The site posed a mixed chemical problem. It offered a β-strand whose backbone could accept a hydrogen-bonding partner, a group of nonpolar side chains, and loops carrying polar and charged groups, and a small binder had to meet all of these with one fold. The target was a SAICAR synthetase/ADE2 N-terminal domain-containing protein from Ignavibacterium.

Target sequence: MLETIFHSNPMDEKYIQVEYTDTVLLEKKKMKVKDIGQKTCELSHFFFEYATGFQIPTAYVKKDDKTILKFVNHKPFPFYVKILNRADKRIAKIFGLKEHSELKLPVFEFHYGEGKDTLITESHLISFDLCNSEDMKIILRISSKVNAVLKSFFDRRNEILSEFSCTFGKFEEKICLAGDFSPFGLKIFPKEENKKWIDPEKMSTAAEIKKYTEFLHNIVSPK

Starting minibinder, 63 residues: GLTDRYVVSPADIEPKGDRLEVNMRYEKDGVKRTGIMILPRKYQYVQTNPRALFQAMKAEVNQ

Co-folded model of the target and the binder:
Amino acid sequence: MLETIFHSNPMDEKYIQVEYTDTVLLEKKKMKVKDIGQKTCELSHFFFEYATGFQIPTAYVKKDDKTILKFVNHKPFPFYVKILNRADKRIAKIFGLKEHSELKLPVFEFHYGEGKDTLITESHLISFDLCNSEDMKIILRISSKVNAVLKSFFDRRNEILSEFSCTFGKFEEKICLAGDFSPFGLKIFPKEENKKWIDPEKMSTAAEIKKYTEFLHNIVSPK
Amino acid sequence: GLTDRYVVSPADIEPKGDRLEVNMRYEKDGVKRTGIMILPRKYQYVQTNPRALFQAMKAEVNQ
């Protein structure tokens, strides 16, 4: 993910400007990757605008500069939702599927904590006061709509949306999609069987991160 | 008035029992500072998402 600069104006506490830098953190290493901040910003800007066009409530307000997006401040839910359209390693092992095989229906997972063992159930959300039942239903509804919209977008461009993650917050008592549409939260690969692709979960070098980010950025760039 | 700047990196986060320590570099009122922000452990999921981390810090200060 990117080291990020937050510009807070004390005279306007409703909003925050978010600056995407060229400093990447991967597996506790800091790396400089030229232009990745601008490309990540443009990628995130595109998908927030796209989601807004489908009346999905988001924390996004507008783009303020080539590397800066403006958001509303919100109260975050302390978990993220992972949506899978293809079997990951865990699902493949549990259900006897081939890894990356298409799922008949998307799988929605709640994730909390850190490390490798983050998957929790709806019961955990309620029992540990991470979310109430009404808010959980709204979050799942928004997640489902975001997945449908993004899956269709990539399908029309001969790309596969394998999985992605969403975070949510509350702003003025309304639930909104908070993020992120970044190379580190989108698992995309081409439909073409002979085309080489980069698994974002296996990226370990600056060159891989740059190549994957450019791949995603090209999909959303005007021609 | 000057706009305050906060530099947040997930590498600067250290879990300590029921709390998270976030080592920050920031500029407030034109003065560069460093500091440690304390968050409840429940926000640990944000270690890979600087914007979610910043929003958690903002929400905690305003409580």
């Amino acid at each position: 993910m990117l080291e990020t600069i937050f510009h807070s104006n004390p005279m306007d506490e409703k909003y925050i400007q978010v600056e995407y830098t060229d400093t990447v953190l991967l597996e506790k290493k800091k790396m400089k990757v030229k232009d990745i901040g601008q490309k990540t910003c443009e990628l995130s800007h595109f998908f927030f605008e796209y989601a807004t066009g489908f009346q999905i409530p988001t924390a996004y307000v507008k783009k303020d500069d080539k590397t800066i997006l403006k958001f509303v401040n919100h109260k975050p839910f302390p978990f993220y939702v992972k949506i899978l359209n293809r079997a990951d390693k865990r699902i493949a092992k549990i259900f006897g599927l081939k890894e990356h095989s298409e799922l008949k229906l998307p799988v929605f997972e709640f994730h909390y904590g850190e490390g490798k063992d983050t998957l929790i159930t709806e019961s955990h959300l309620i029992s540990f006061d991470l979310c109430n039942s009404e808010d959980m239903k709204i979050i799942l509804r928004i997640s489902s709509k975001v997945n449908a919209v993004l899956k269709s977008f990539f399908d029309r461009r001969n790309e596969i949306l394998s999985e992605f993650s969403c975070t949510f917050g509350k702003f003025e008592e309304k639930i909104c999609l908070a993020g992120d549409f970044s190379p580190f939260g989108l698992k995309i690969f081409p439909k073409e069987e002979n085309k080489k692709w980069i698994d974002p979960e296996k990226m370990s070098t600056a060159a891989e991160i740059k190549k994957y980010t450019e791949f995603l950025h090209n999909i959303v760039s005007p021609k | 008035g000057l706009t305050d700047r906060y530099v947040v990196s997930p590498a600067d986060i250290e879990p300590k029992g029921d709390r998270l320590e976030v080592n920050m570099r920031y500029e407030k009122d034109g003065v560069k500072r460093t500091g440690i922000m304390i968050l409840p452990r429940k926000y640990q999921y944000v270690q890979t998402n600087p914007r979610a981390l910043f929003q958690a810090m903002k929400a905690e200060v305003n409580q």

All structures and changes in binding were computed, and none was measured. In the starting model, the binder's first strand paired with the target strand running from Thr4 to Ser8. Its first helix lay against target Pro78 and Glu114, and its second covered target Phe6 and its neighbours. Each variant was made from the working design, the best one up to that point. Residues belong to the binder unless marked as the target's.

## Variant 1: Val8→Leu and Asn49→His

Val8→Leu with Asn49→His left the predicted stability of the complex about unchanged. Leu8, on the first strand, kept the backbone hydrogen bond to target Thr4 and the packing against target Phe6. In the loop between the helices, Asn49 had only grazed the target, whereas His49 rested on target Tyr80 and Thr167. Pro50 lost contact with target Thr4, perhaps offsetting that gain. Neither substitution was kept.

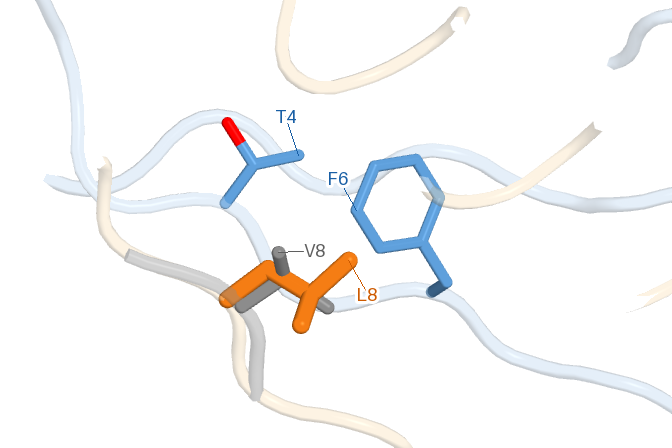
Val8→Leu beside target Thr4 and Phe6, with the old side chain gray, the new one orange and target residues blue. Here and below, any dashes link polar atoms that lie close in one sampled model; the text follows the consensus of the predictions, so the two can differ.

## Variant 2: Asp12→Tyr and Ala56→Asp

The prediction was that Asp12→Tyr with Ala56→Asp weakened binding. Asp12, in a loop, had made no consistent contact, and Ala56, on the second helix, had only brushed target Pro76. The variant could not be placed reliably, so the contacts did not explain the loss. Both substitutions were dropped.

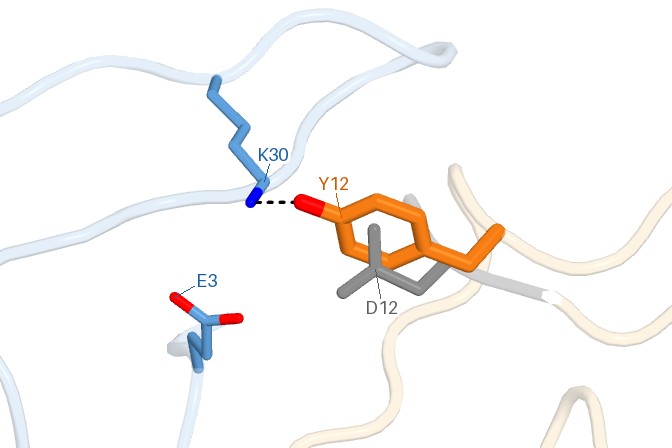
Asp12→Tyr with target Glu3 and Lys30.

## Variant 3: Gln47→Arg

With Gln47→Arg in place, the binder was expected to bind about as well as before. Gln47, on the first helix, had hydrogen-bonded to target Glu114. Arginine gave up that bond and only skimmed target Met1, while Tyr45 lost contact with target Tyr80. The bond therefore seemed dispensable here. The working design stayed as it was.

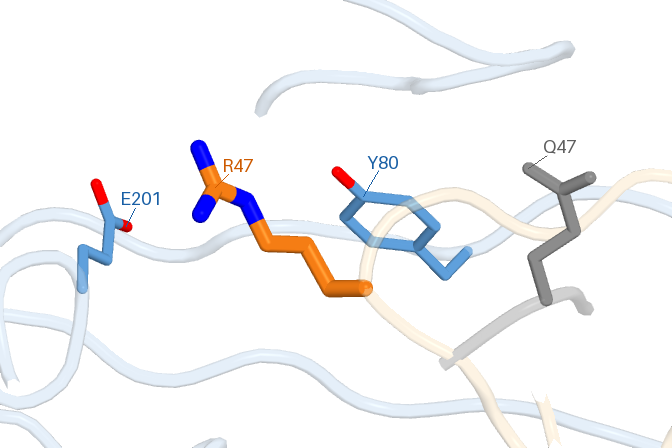
Gln47→Arg with target Tyr80 and Glu201, the old binder overlaid on the new pose.

## Variant 4: Tyr45→Lys

The outcome of Tyr45→Lys was a large predicted destabilization. From the first helix, Tyr45 had lain against target Phe77, Pro78, Phe79 and Tyr80 and hydrogen-bonded to the backbone of target Phe77. The lysine variant had no dependable pose and was discarded. A flexible, charged chain was probably a poor replacement for a flat ring on this largely nonpolar surface.

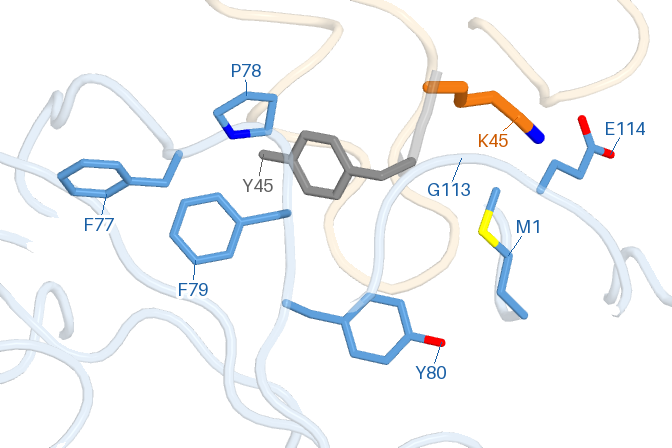
Tyr45→Lys with target residues including Phe77, Pro78, Phe79 and Tyr80.

## Variant 5: Val7→Asn

The calculation suggested that Val7→Asn weakened binding severely. Val7 had packed against target Glu3, between two binder residues that hydrogen-bonded to the target strand. No reliable pose emerged, and valine was retained. Its β-branched side chain favors an extended backbone far more than asparagine does, so the substitution may have undermined the strand pairing.

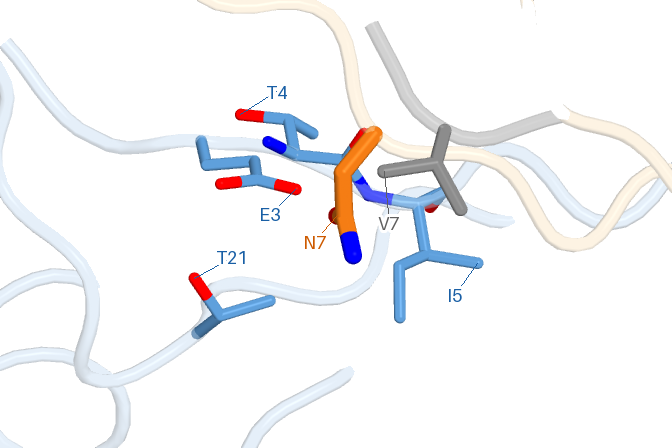
Val7→Asn overlaid on the earlier pose, with target Glu3, Thr4, Ile5 and Thr21.

## Variant 6: Arg5→Leu and Val7→Asp

Carrying Arg5→Leu and Val7→Asp, the binder was predicted to bind far worse. Arg5 had stretched from the first strand across target Ile5 and His7, but the variant's placement was too uncertain to read new contacts. Aspartate, like asparagine, is a poor strand former, and it would also put negative charge beside target Glu3. The share owed to Leu5 could not be separated, and both were dropped.

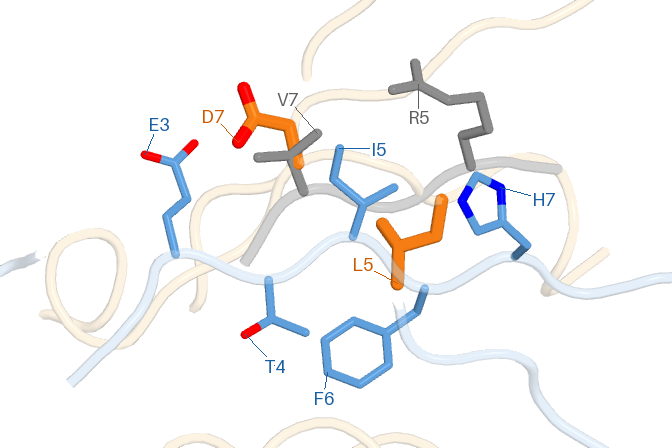
Arg5→Leu and Val7→Asp overlaid on the earlier pose, along target Glu3 to His7.

## Variant 7: Pro50→Ser

Pro50→Ser left the modelled complex about as stable as before. At the start of the second helix, proline's packing against target Met1 and Thr4 gave way to hydrogen bonds with target Thr4 and the backbone of target Leu2. Lys58 gained a bond to target Ser8, but Arg51 lost its salt bridge to target Asp180, and Lys42 and Tyr45 lost some packing. These changes apparently cancelled, and serine was not adopted.

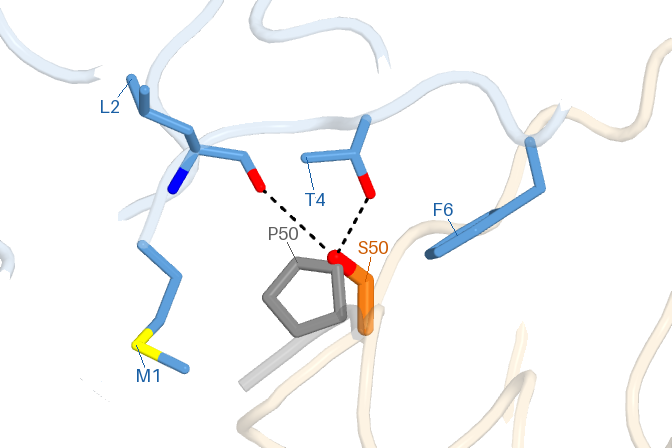
Pro50→Ser with target Met1, Leu2, Thr4 and Phe6.

## Variant 8: Gln44→Lys

The estimate was that Gln44→Lys left binding essentially unchanged. This first-helix residue lost its hydrogen bond to target Glu114 but lay against target Gly113 and Glu114, while Asn49 gained a bond to target Asp180. No salt bridge appeared at Lys44, so bringing opposite charges near each other was not enough to pair them. Glutamine stayed.

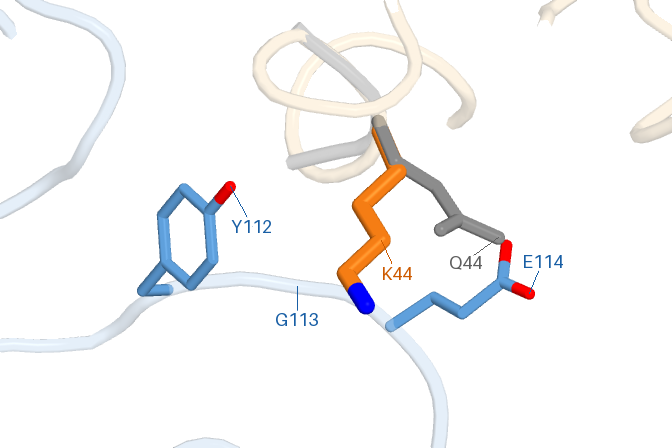
Gln44→Lys with target Tyr112, Gly113 and Glu114.

## Variant 9: Leu2→Phe and Tyr43→Arg

With Leu2→Phe and Tyr43→Arg in place, predicted binding was far worse. Both sat in loops, where Leu2 had grazed target Pro10 and Tyr43 had rested on target Pro78. Losing the ring against proline seemed the likelier cause, but two simultaneous changes and no trustworthy pose left that open. Neither was kept.

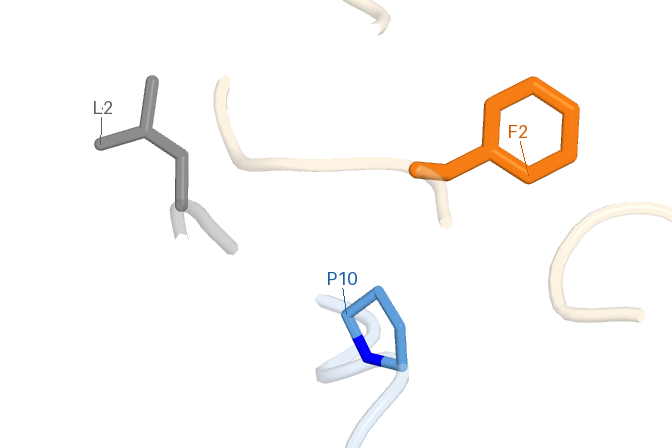
Leu2→Phe overlaid on the earlier pose, near target Pro10.

## Variant 10: Leu2→Glu

The computed outcome of Leu2→Glu was a complex of about equal stability. Glutamate made only glancing contact with target Ser8, Asn9 and Pro10, and Tyr6 picked up packing against target Ser8. Tolerance of a charge in place of leucine suggested that this terminal position contributed little. The substitution was not carried forward.

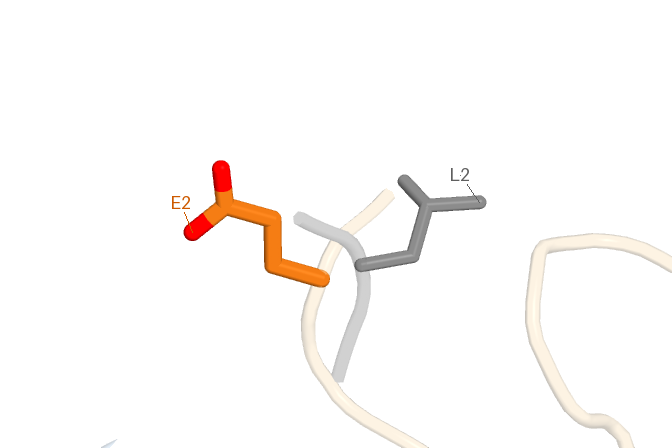
Leu2→Glu, with no target residue close enough to be drawn.

## Variant 11: Phe54→Met

The prediction was that Phe54→Met strengthened binding greatly. On the second helix, methionine packed against target Phe6 and Ile16, just as phenylalanine had. Elsewhere, Ser9 gained a hydrogen bond to target Glu3, Lys42 traded packing against target Tyr112 for a backbone hydrogen bond, and Tyr45 left target Phe77 and gained contact with target Tyr112.

The unchanged partners at position 54 did not explain so large a gain. Methionine is nonpolar but slimmer and more flexible than phenylalanine, and it may have let the helices settle more comfortably. This variant became the working design.

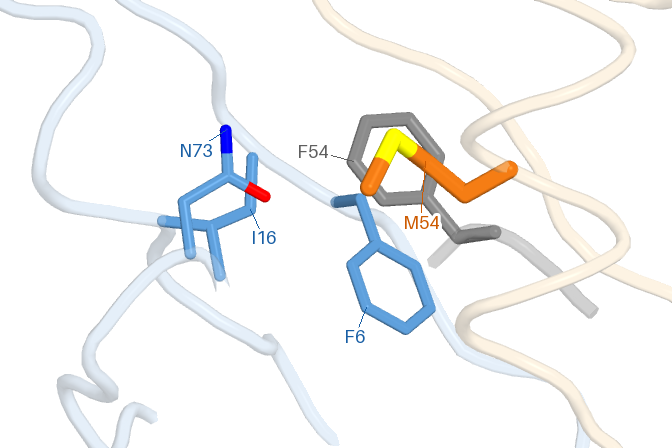
Phe54→Met with target Phe6, Ile16 and Asn73.

## Variant 12: Arg19→Lys and Arg51→Lys

With Arg19→Lys and Arg51→Lys, the binder was expected to bind far worse than the new working design. Arg19, on the third strand, had no persistent target contact. Arg51, on the second helix, had packed against target Phe6, Phe71 and His74 and hydrogen-bonded to the backbone of target Ala178. The variant gave no reliable pose and was dropped. Since charge was preserved, losing the broad, flat guanidinium group at 51 was a plausible cause, although it was not isolated.

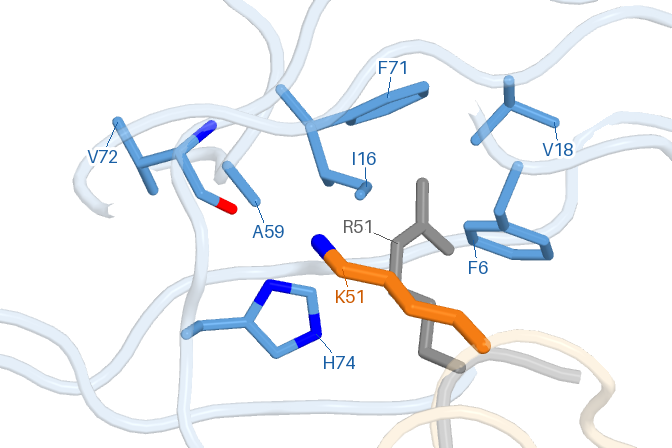
Arg51→Lys overlaid on the earlier pose, with target residues including Phe6, Ile16, Val18, Phe71 and His74.

## Variant 13: Gln47→Lys

Gln47→Lys destabilized the modelled complex. Glutamine had been lying against target Glu114, whereas lysine lay against target Met1. Arginine had made a similar move without penalty in the starting design, so neither positive charge nor leaving target Glu114 fully explained the loss. Side-chain shape or the altered contacts accompanying Met54 may have mattered. Gln47 was retained.

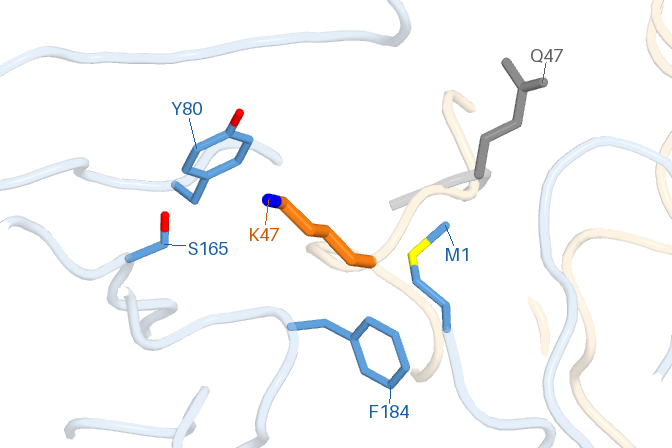
Gln47→Lys with target Met1, Tyr80, Ser165 and Phe184, the old binder overlaid on the new pose.

## Variant 14: Leu2→Lys and Arg51→Phe

The calculation indicated that Leu2→Lys with Arg51→Phe strengthened binding. Lys2, like leucine, scarcely reached the target. Phe51 gave up the hydrogen bond to target Ala178, kept target Phe6, Phe71 and His74, and added target Ile16 and Val18. Ala52 came against target Pro76 and Gln55 bonded to target Asn73, while Thr48 and Asn49 lost bonds to the target backbone.

An aromatic ring probably suited this nonpolar patch because it covered the surface without burying a charge. The contacts pointed to Phe51, though no variant tested it alone. Both substitutions entered the working design alongside Met54.

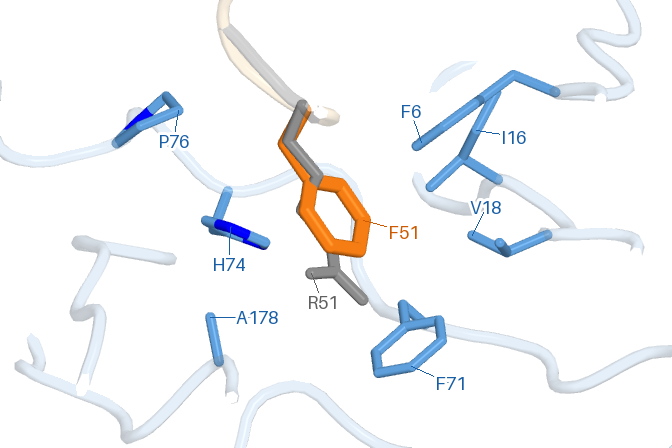
Arg51→Phe with target residues including Phe6, Ile16, Val18, Phe71 and His74.

## Variant 15: Tyr45→Ser and Phe51→Ala

Once Tyr45→Ser and Phe51→Ala were in place, computed binding was far worse. Ser45 still touched target Tyr112 and bonded to the backbone of target Gly113, but lost target Pro78. Ala51 reached only target His74, giving up the nonpolar patch. Asp12 also came near the like-charged target Glu3. Removing both rings probably cost too much buried surface, though their separate shares were unknown. The variant was discarded.

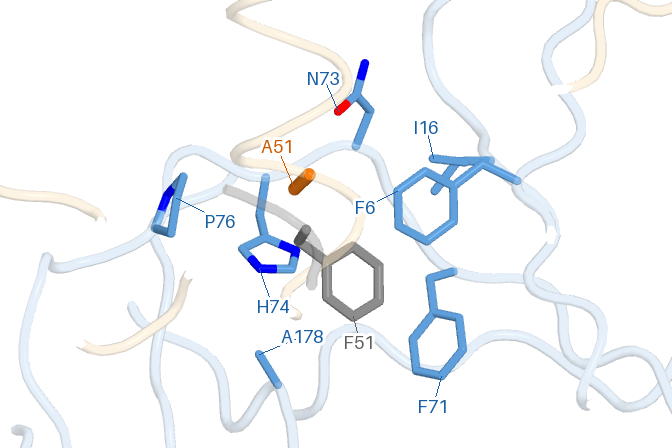
Phe51→Ala with target residues including Phe6, Ile16, Phe71 and His74.

## Variant 16: Gln44→Ser

The outcome of Gln44→Ser was no clear change in predicted stability. Glutamine had packed against target Tyr112 and Gly113, whereas serine only brushed that loop, and Thr48 regained a bond to the backbone of target Gly113. Together with the earlier lysine, this suggested a permissive position. The working design kept Gln44.

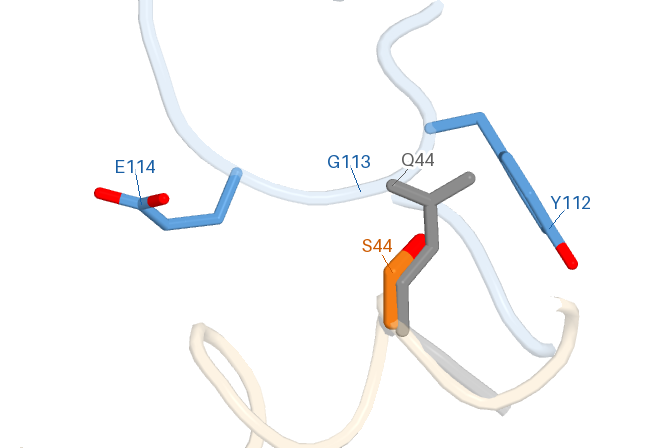
Gln44→Ser with target Tyr112, Gly113 and Glu114.

## Variant 17: Tyr45→Phe

The estimate was that Tyr45→Phe left binding about the same. Phenylalanine lay against target Pro78 and Tyr112 as tyrosine had. The hydroxyl thus appeared unnecessary in this design, and the losses with lysine and with the serine-containing pair were consistent with the ring doing the work. Tyrosine stayed.

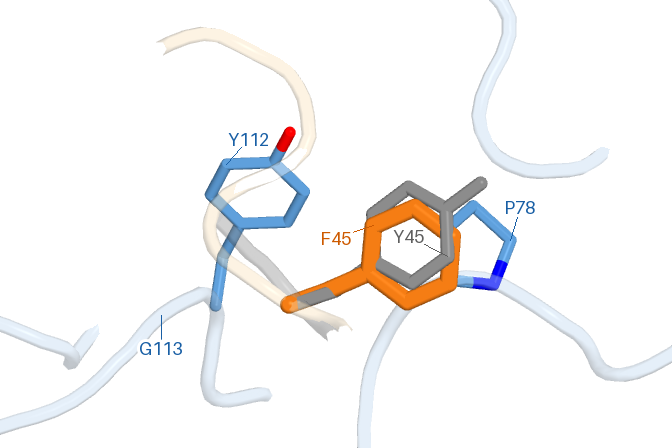
Tyr45→Phe with target Pro78, Tyr112 and Gly113.

## Variant 18: Pro10→Val

With Pro10→Val, the binder was expected to bind much as before. In the loop after the first strand, valine reproduced proline's packing against target Met1 and Leu25. A compact nonpolar side chain seemed sufficient, even without proline's rigidity. The substitution was not kept.

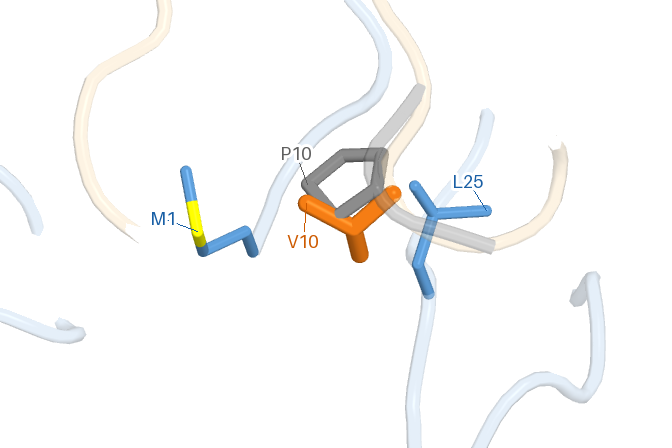
Pro10→Val with target Met1 and Leu25.

## The resulting design and what the target favored

The best design was variant 14, which carried Leu2→Lys, Arg51→Phe and Phe54→Met. It was predicted to bind far better than the start, and its interface was modelled with confidence.

Final sequence: GKTDRYVVSPADIEPKGDRLEVNMRYEKDGVKRTGIMILPRKYQYVQTNPFALMQAMKAEVNQ

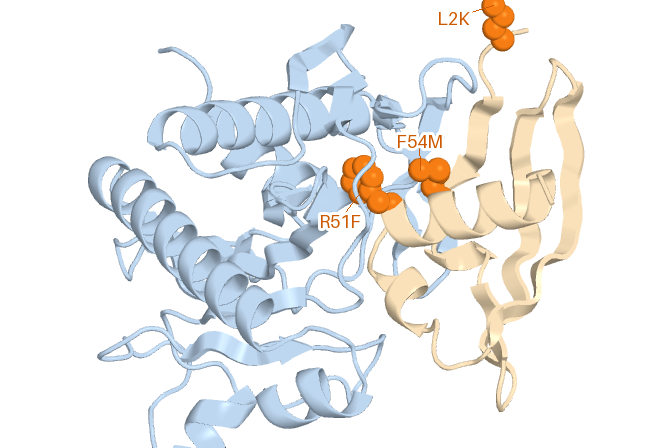
The whole final complex, with the target pale blue, the binder pale orange and the side chains that differ from the start as orange spheres.

The predictions favored a binder that combined strand pairing with nonpolar packing. The backbones of Asp4, Tyr6 and Val8 paired with target Ser8, Phe6 and Thr4, and position 7 did best with the strand-forming valine. On the second helix, an aromatic ring at 51 and a flexible methionine at 54 covered the patch around target Phe6 and Ile16, with only the methionine's benefit shown in isolation. On the first helix, position 45 favored a ring, either tyrosine or phenylalanine, against target Pro78 and Tyr112. Ser9, Asp12, Arg25, Gln55 and Lys58 added polar contacts whose individual value was not tested.

Positions 2, 8, 10, 44, 49 and 50 each accepted a replacement without clear gain. The predictions argued against poor strand formers at 7 and lysine at 45 or 47. Less certainly, because the changes came in pairs, they also argued against replacing Tyr43 with arginine, putting lysine at 51, or trimming the rings at 45 and 51 to small side chains.